The target was a Roadblock/LAMTOR2 domain-containing protein from Nitrososphaerota.

Target sequence: MGESKDDFLESFCKGVLEKDHFIRFAGISNHFGHLIATAYRKDLVPLMTHEETARYAVQAAIRAATRETFETKIGELQFSISRYGRLVRATIPIKSSGKNKFLLLLSFDVDAEADSIINKKILPYIAENKDYFM

Starting minibinder sequence: SIEALKERKETLEEYLKAWDDLENDDDYLSYISGGDEEEMEEMRYEIKYAKKVIRKDIEYLDELIKKQ

Backbone model:
Amino acid sequence: MGESKDDFLESFCKGVLEKDHFIRFAGISNHFGHLIATAYRKDLVPLMTHEETARYAVQAAIRAATRETFETKIGELQFSISRYGRLVRATIPIKSSGKNKFLLLLSFDVDAEADSIINKKILPYIAENKDYFM
Amino acid sequence: SIEALKERKETLEEYLKAWDDLENDDDYLSYISGGDEEEMEEMRYEIKYAKKVIRKDIEYLDELIKKQ
């Protein structure tokens, strides 16, 4: 038997943090933004409470849902990046081999090259693990 | 393909149900809103907007399916 889905998702979030030292936070939510797993960089004092992060996850899912309406015309939404004065956020839809859909929620230090980290490190890591997102 | 369009429509219908459940989940809305009624109503408004957009997409898929 494989590990439970929740155990896998927690390990996956920790694995995301290991891909680059500029990554502050990794979270996995379902398709309507309910957080399932989270991980924070060691020794980080989060800028947001757990409740504020949960609200952000719902809002990120709402934005993903509205952007996905264009996919029949311009292709699949791969990721989005939002730059703030103190951090960079990203949302990455993850399509499992089943019907389930997840969102990977990331935050980066403000000076991170977020697009490059996502393309070179995170998307390949997601692809390696895609069969485990059931 | 027509099968792919139908599958996407079914997925969007499942999403609508999930969003509707969240919109009516006062306990969770309160949790993510810090118990602030005004913040809860703002979240309900955002969810309603997402549902509206998804319904429009379903209508568009229905038109594409009819053209097949």

All structures and binding effects here were computed, not measured, and may be mistaken.

Mutant Ala18Leu came back with predicted affinity far below that of the starting design. Ala18, in the binder's first helix, had rested against target Phe32, and with leucine there the binder could not be placed reliably on the target. The space beside that aromatic ring may have been too tight for more than a methyl group. The starting design was kept.

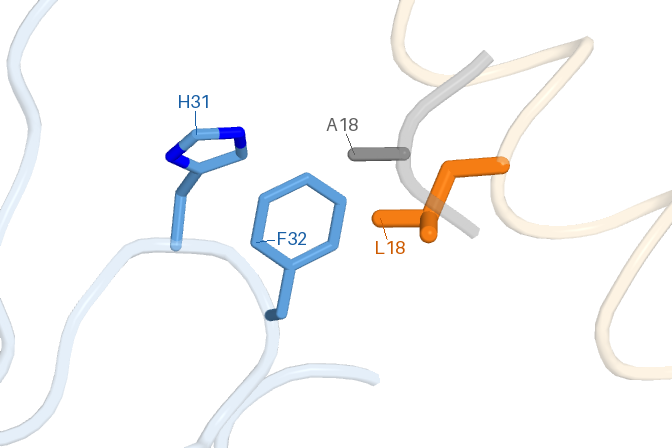
Ala18Leu beside target His31 and Phe32, with the old side chain in gray, the new one in orange and target residues in blue. The close-ups each come from a single predicted structure, whose polar contacts are dashed; a bond that most other predictions lack is treated as absent in the text.

Scoring Glu39Asp suggested essentially unchanged binding, and the substitution was not adopted. Glu39, in the binder's third helix, had made both a salt bridge and a backbone hydrogen bond to target Arg55. The shorter aspartate kept only the backbone bond, and binder Tyr31 also lost its hydrogen bond to target His50. Neither lost interaction appeared to contribute much.

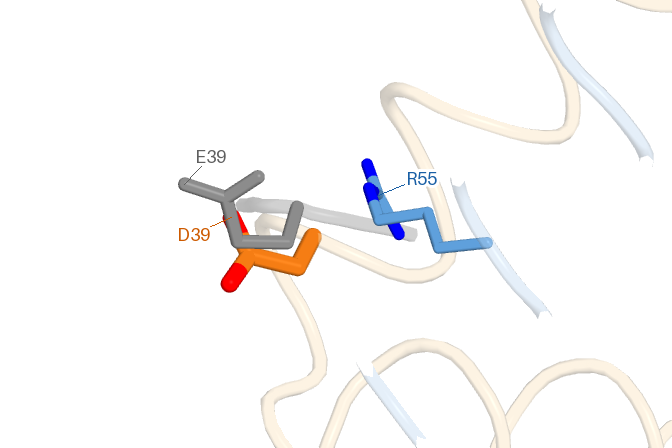
Glu39Asp beside target Arg55.

The predicted effect of Trp19Met with Ile47Trp on binding was strongly negative. Binder Trp19, in the first helix, had covered a hydrophobic patch formed by target Phe32, Ala61 and Ile62, while binder Ile47, in the third, only grazed target Ile62. The mutant gave no dependable model of the complex. Removing a ring at one position or adding bulk at the other could each have been responsible, and both substitutions were dropped.

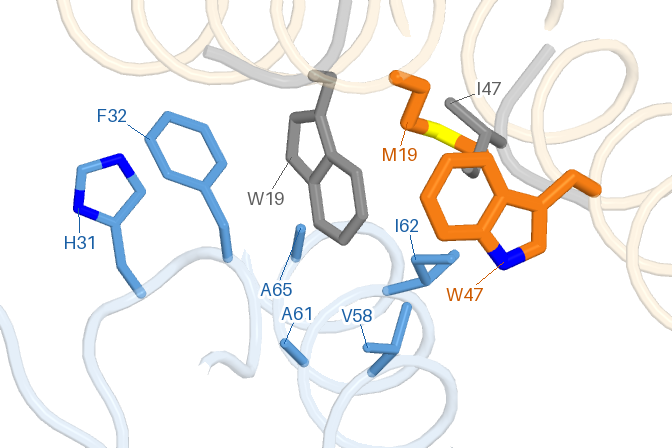
Trp19Met and Ile47Trp near target Phe32, Ala61 and Ile62.

The mutant carrying Trp19Tyr and Ile32Gly was flagged for lower predicted affinity, so the starting design stayed. The tyrosine touched target Phe32 and Ala65 but gave up Ala61 and Ile62. In the binder's second helix, Ile32 had lain across target Ala54, Arg55 and Val58, with a backbone hydrogen bond to Arg55. Glycine offered only a backbone bond to target Gln59. New hydrogen bonds from binder Arg8 and Tyr28 apparently did not offset the lost packing, though the cost could not be divided between the two substitutions.

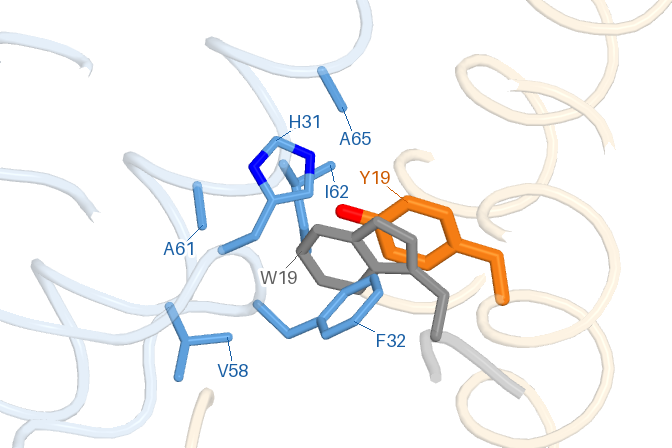
Trp19Tyr among target Phe32, Ala61, Ile62 and Ala65.

Scoring Tyr15Phe together with Ser33Lys suggested much poorer predicted binding. Binder Tyr15, in the first helix, had leaned on target His31 and Lys101, and binder Ser33, in the second, had hydrogen-bonded to target Arg55. No convincing bound arrangement emerged for the mutant. A long, positive lysine seems a poor partner for an arginine, but loss of the tyrosine hydroxyl could also have mattered. Neither substitution was kept.

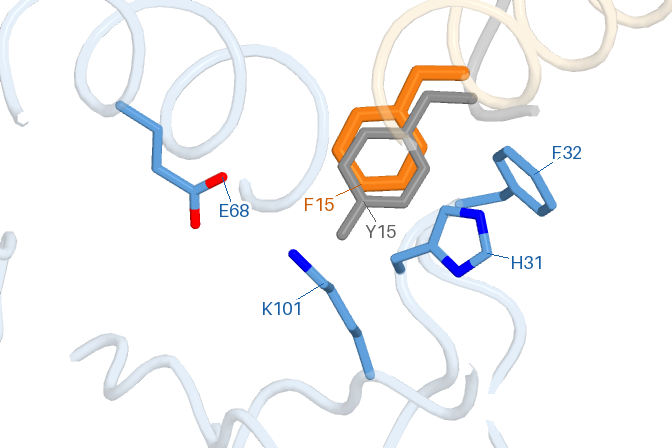
Tyr15Phe near target His31, Phe32, Glu68 and Lys101.

The computed effect of Leu12Phe on binding was positive. Leu12, in the binder's first helix, had made no lasting contact with the target, whereas phenylalanine reached target Glu68 and Thr69. Nearby, binder Arg8 gained contact with target Thr72, and binder Tyr15 met target Ala65 and hydrogen-bonded to Glu68. Binder Leu22, Tyr49 and Ala50 lost some packing. The broad ring probably filled a gap against the nonpolar parts of this target helix, and the mutant became the best design so far.

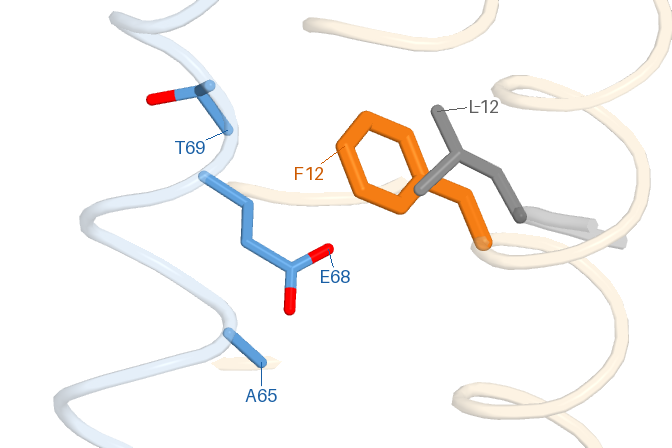
Leu12Phe beside target Ala65, Glu68 and Thr69.

Predicted affinity went up when Trp19Phe and Glu46Gln were added to that design. With Phe12 present, binder Trp19 had been packing only against target Ile62. The smaller phenylalanine contacted target Phe32, Ile62 and Ala65, and binder Ala50 regained its contact with Ile62. Position 46, in the binder's third helix, hydrogen-bonded to target Gln59 as either glutamate or glutamine. A better-seated ring was a plausible explanation, but removal of the negative charge might have helped too. Both substitutions were carried forward.

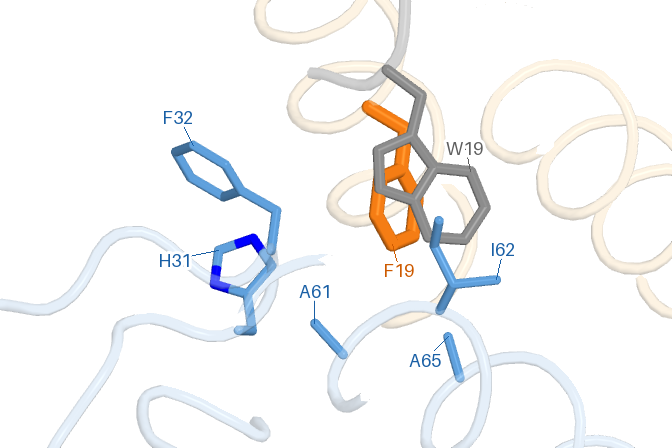
Trp19Phe among target Phe32, Ala61, Ile62 and Ala65.

Scoring Glu14Phe with Phe19Ala pointed to poorer predicted binding than the best design so far. Glu14, in the binder's first helix, had formed a salt bridge with target Lys99, which phenylalanine exchanged for contact with target His31. Alanine at binder position 19 still touched target Phe32 but fell short of Ile62 and Ala65. Either the lost charge pair or the underfilled hydrophobic patch could have explained the decline, and the pair was discarded.

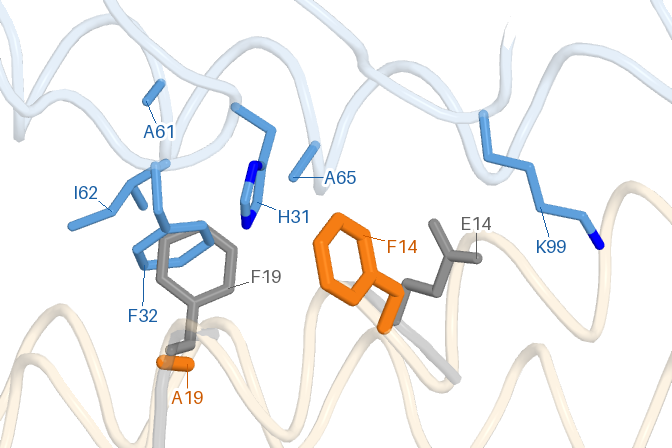
Phe19Ala and Glu14Phe near target His31, Phe32, Ile62, Ala65 and Lys99.

The modelled effect of Phe12Leu on binding was negative. Restoring the original leucine removed the contacts with target Glu68 and Thr69, and binder Arg8 no longer lay against target Thr72. This mirrored the earlier gain and indicated that the ring was still useful alongside binder Phe19 and Gln46. Phe12 stayed.

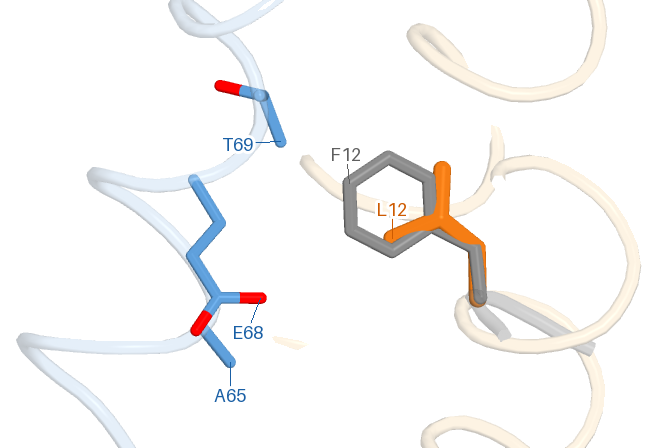
Phe12Leu beside target Ala65, Glu68 and Thr69.

Mutant Ile32Trp registered a steep fall in predicted affinity and was set aside. The binder's isoleucine had fitted against target Ala54, Arg55 and Val58, but with tryptophan the model found no trustworthy way to seat the binder. Both residues are hydrophobic, so the likelier problem was shape: a wide, rigid indole may not fit where a compact branched chain did.

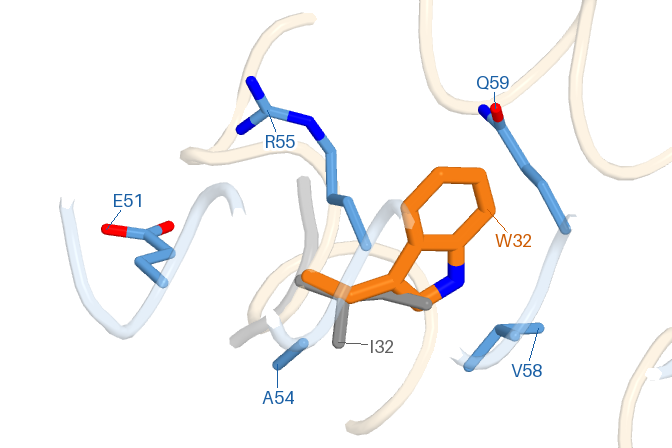
Ile32Trp near target Ala54, Arg55 and Val58.

Scoring Ser33Tyr suggested far poorer binding in the model. The serine's hydrogen bond to target Arg55 gave way to simple packing against that residue, and binder Glu39 lost its backbone bond to the same arginine. Binder Leu22 and Tyr31 also parted from target Val58 and Ala54, respectively. Tyrosine carries its hydroxyl much farther from the backbone, and its bulk probably disturbed the close fit around the arginine. Ser33 was retained.

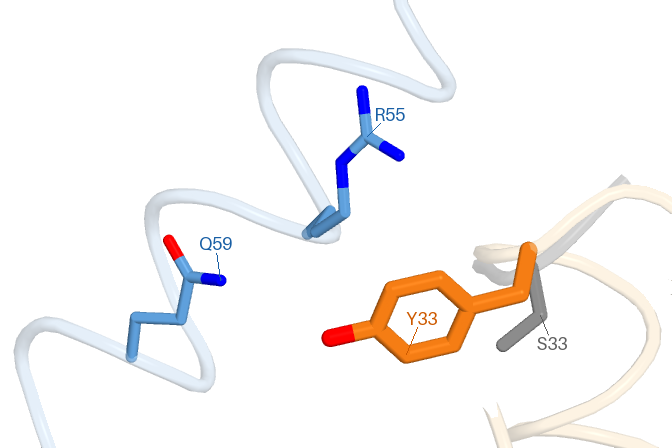
Ser33Tyr beside target Arg55 and Gln59.

The expected effect of Leu22Lys on binding was negative, and it was not kept. Leu22, in the binder's first helix, had spanned target Phe32 and Val58, while lysine held only Phe32. Binder Tyr28, Met43 and Ala50 lost contact with target His34, Val58 and Ile62, respectively. Lysine's slender chain and charged tip were presumably a poor match for this nonpolar surface.

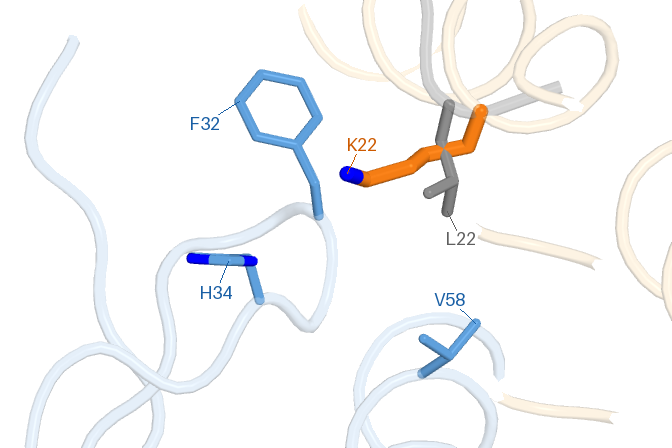
Leu22Lys near target Phe32, His34 and Val58.

Predicted affinity stayed about level for mutant Glu39Ser, leaving the best design so far in place. Serine gave up the salt bridge to target Arg55 but preserved the backbone hydrogen bond. As with aspartate, the charge pair seemed dispensable, perhaps because water competes well for charged groups at a protein surface.

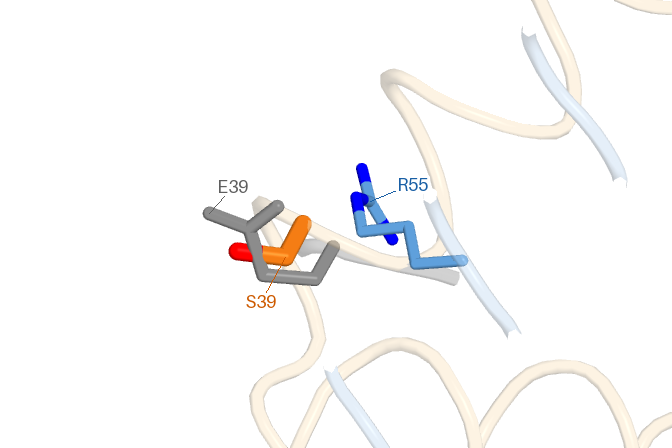
Glu39Ser beside target Arg55.

Scoring Glu39Ala suggested no real change in predicted binding. Alanine has no polar side-chain group, yet the hydrogen bond to target Arg55 survived because it came from the binder's backbone. Position 39 therefore seemed to need neither charge nor polarity in its side chain. With nothing gained, glutamate remained.

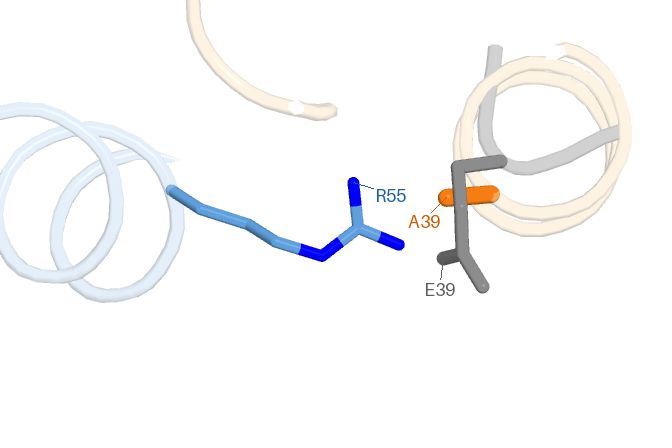
Glu39Ala beside target Arg55.

The predicted effect of Glu39Arg on binding was roughly neutral. The new arginine kept the backbone bond and lay against target Arg55, bringing two positive charges close together. Elsewhere, binder Thr11 picked up target Lys101, and binder Tyr60 let go of target Lys73. The added packing may have balanced any repulsion, or this side chain may simply have mattered little. The substitution was not carried forward.

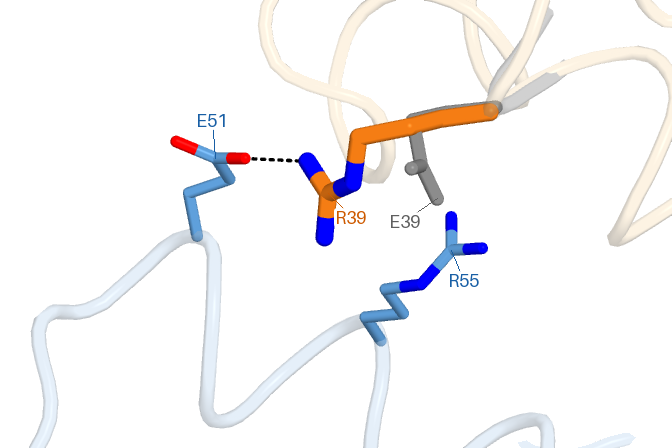
Glu39Arg near target Glu51 and Arg55.

The mutant combining Ala18Tyr and Tyr28Trp came back with predicted affinity down. Tyrosine at binder position 18 touched target His31 and Phe32, as alanine already did in this design. Tryptophan at position 28, in the binder's second helix, kept target His34 and added Ala54. However, binder Leu22, Tyr31 and Ala50 came away from target Val58, Ala54 and Ile62, respectively. One or both larger side chains may have propped the surfaces apart, and neither was kept.

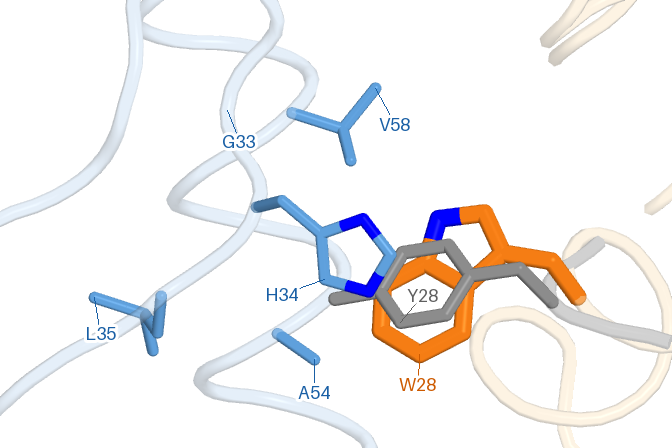
Tyr28Trp near target His34, Leu35 and Ala54.

Scoring Ala18Gly suggested better predicted binding. Glycine only brushed target His31 and Phe32, but other parts of the binder gained contacts. The backbone of binder Glu14 hydrogen-bonded to target His31, binder Phe19 reached target Ala61, and binder Tyr28 hydrogen-bonded to the backbone of target Leu35. Binder Tyr31 and Tyr60 lost some packing. Removing the methyl group probably let the first helix settle closer to the target loop, enough to outweigh glycine's usual cost in a helix. This mutant became the best design so far.

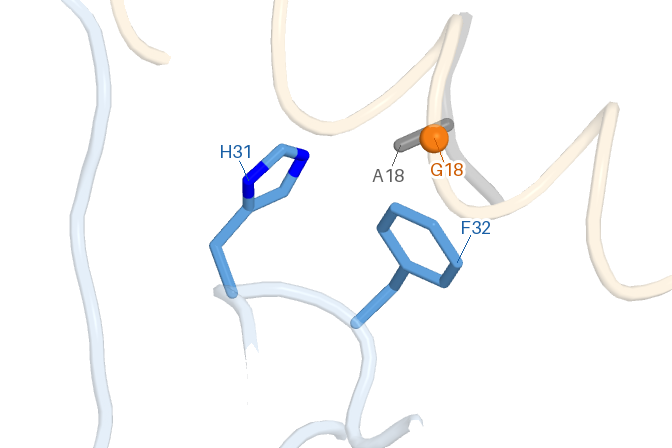
Ala18Gly beside target His31 and Phe32.

The computed effect of Phe19Tyr with Leu22Lys on binding was strongly negative. Tyrosine held target Phe32 and Ile62 but lost Ala61 and Ala65, and lysine again lacked the contact with target Val58. The newly gained hydrogen bonds to target His31 and Leu35 disappeared as well. Both substitutions brought polar groups to a hydrophobic surface. Leu22Lys had been unfavorable alone in an earlier design, so the tyrosine's share remained uncertain. The pair was rejected.

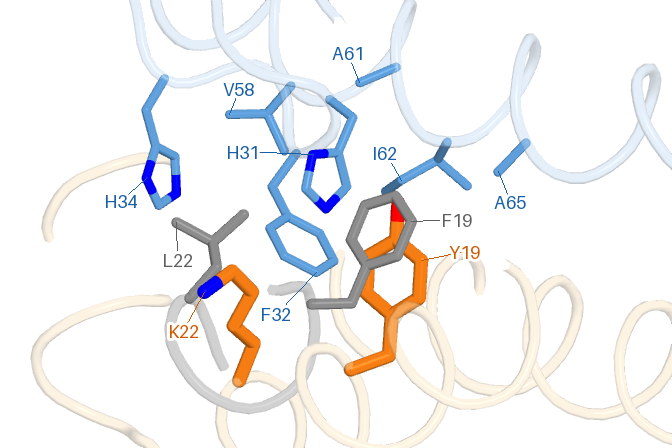
Phe19Tyr and Leu22Lys among target Phe32, Val58, Ala61, Ile62 and Ala65.

The mutant with Glu14Asp and Gly18Val was flagged for a large drop in predicted affinity, and neither substitution was adopted. Aspartate scarcely reached target Lys99, and the backbone bond to target His31 was gone. Valine pressed against target His31 and Phe32, while binder Phe19, Leu22 and Tyr28 lost their links to target Ala61, Val58 and Leu35, respectively. This fitted the idea that bulk at binder position 18 holds the helix away, although the shorter acid could have contributed, and both new residues are modest helix formers at best.

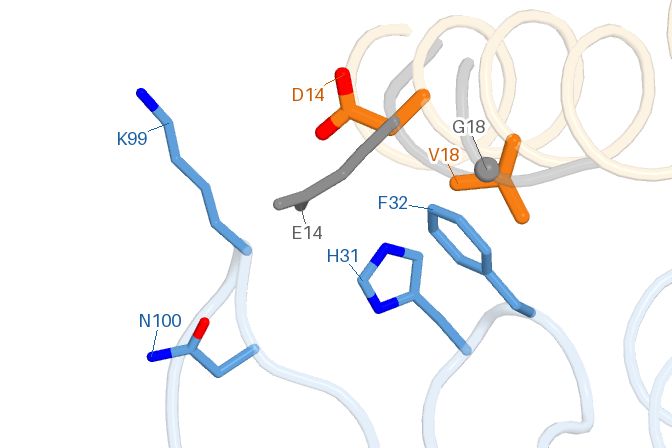
Glu14Asp and Gly18Val near target His31, Phe32 and Lys99.

The best design overall carried Leu12Phe, Ala18Gly, Trp19Phe and Glu46Gln. It was predicted to bind far better than the starting design, with a confidently modelled interface.

Final sequence: SIEALKERKETFEEYLKGFDDLENDDDYLSYISGGDEEEMEEMRYQIKYAKKVIRKDIEYLDELIKKQ

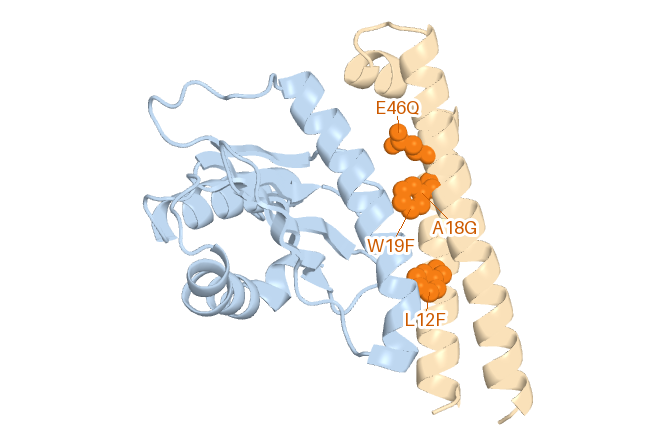
The final complex, with the target in pale blue, the binder in pale orange and the side chains that differ from the start as orange spheres.

Taken together, the predictions favored closely fitted hydrophobic side chains at the center of the interface. Binder Phe19 covered target Phe32, Ala61, Ile62 and Ala65, binder Leu22 bridged target Phe32 and Val58, and binder Ile32 sat against target Ala54, Arg55 and Val58. Phenylalanine at binder position 12 extended the interface to target Glu68 and Thr69. Its benefit was seen in isolation, whereas position 19 was only ever changed alongside another residue.

Beside target His31 and Phe32, the models preferred glycine at binder position 18. At target Arg55 they favored a small hydrogen-bonding residue, serine, at binder position 33, while binder position 39 bonded through its backbone and tolerated every side chain tried. Binder Arg8, Glu14, Tyr15, Tyr28 and Gln46 supplied polar contacts to target Glu71, His31, Glu68, Leu35 and Gln59, respectively, though none was tested alone. The predictions argued against larger side chains at binder position 18, bulky aromatics at 32 or 33 and lysine at 22, and, less certainly, against shrinking the side chain at 19 or making it more polar.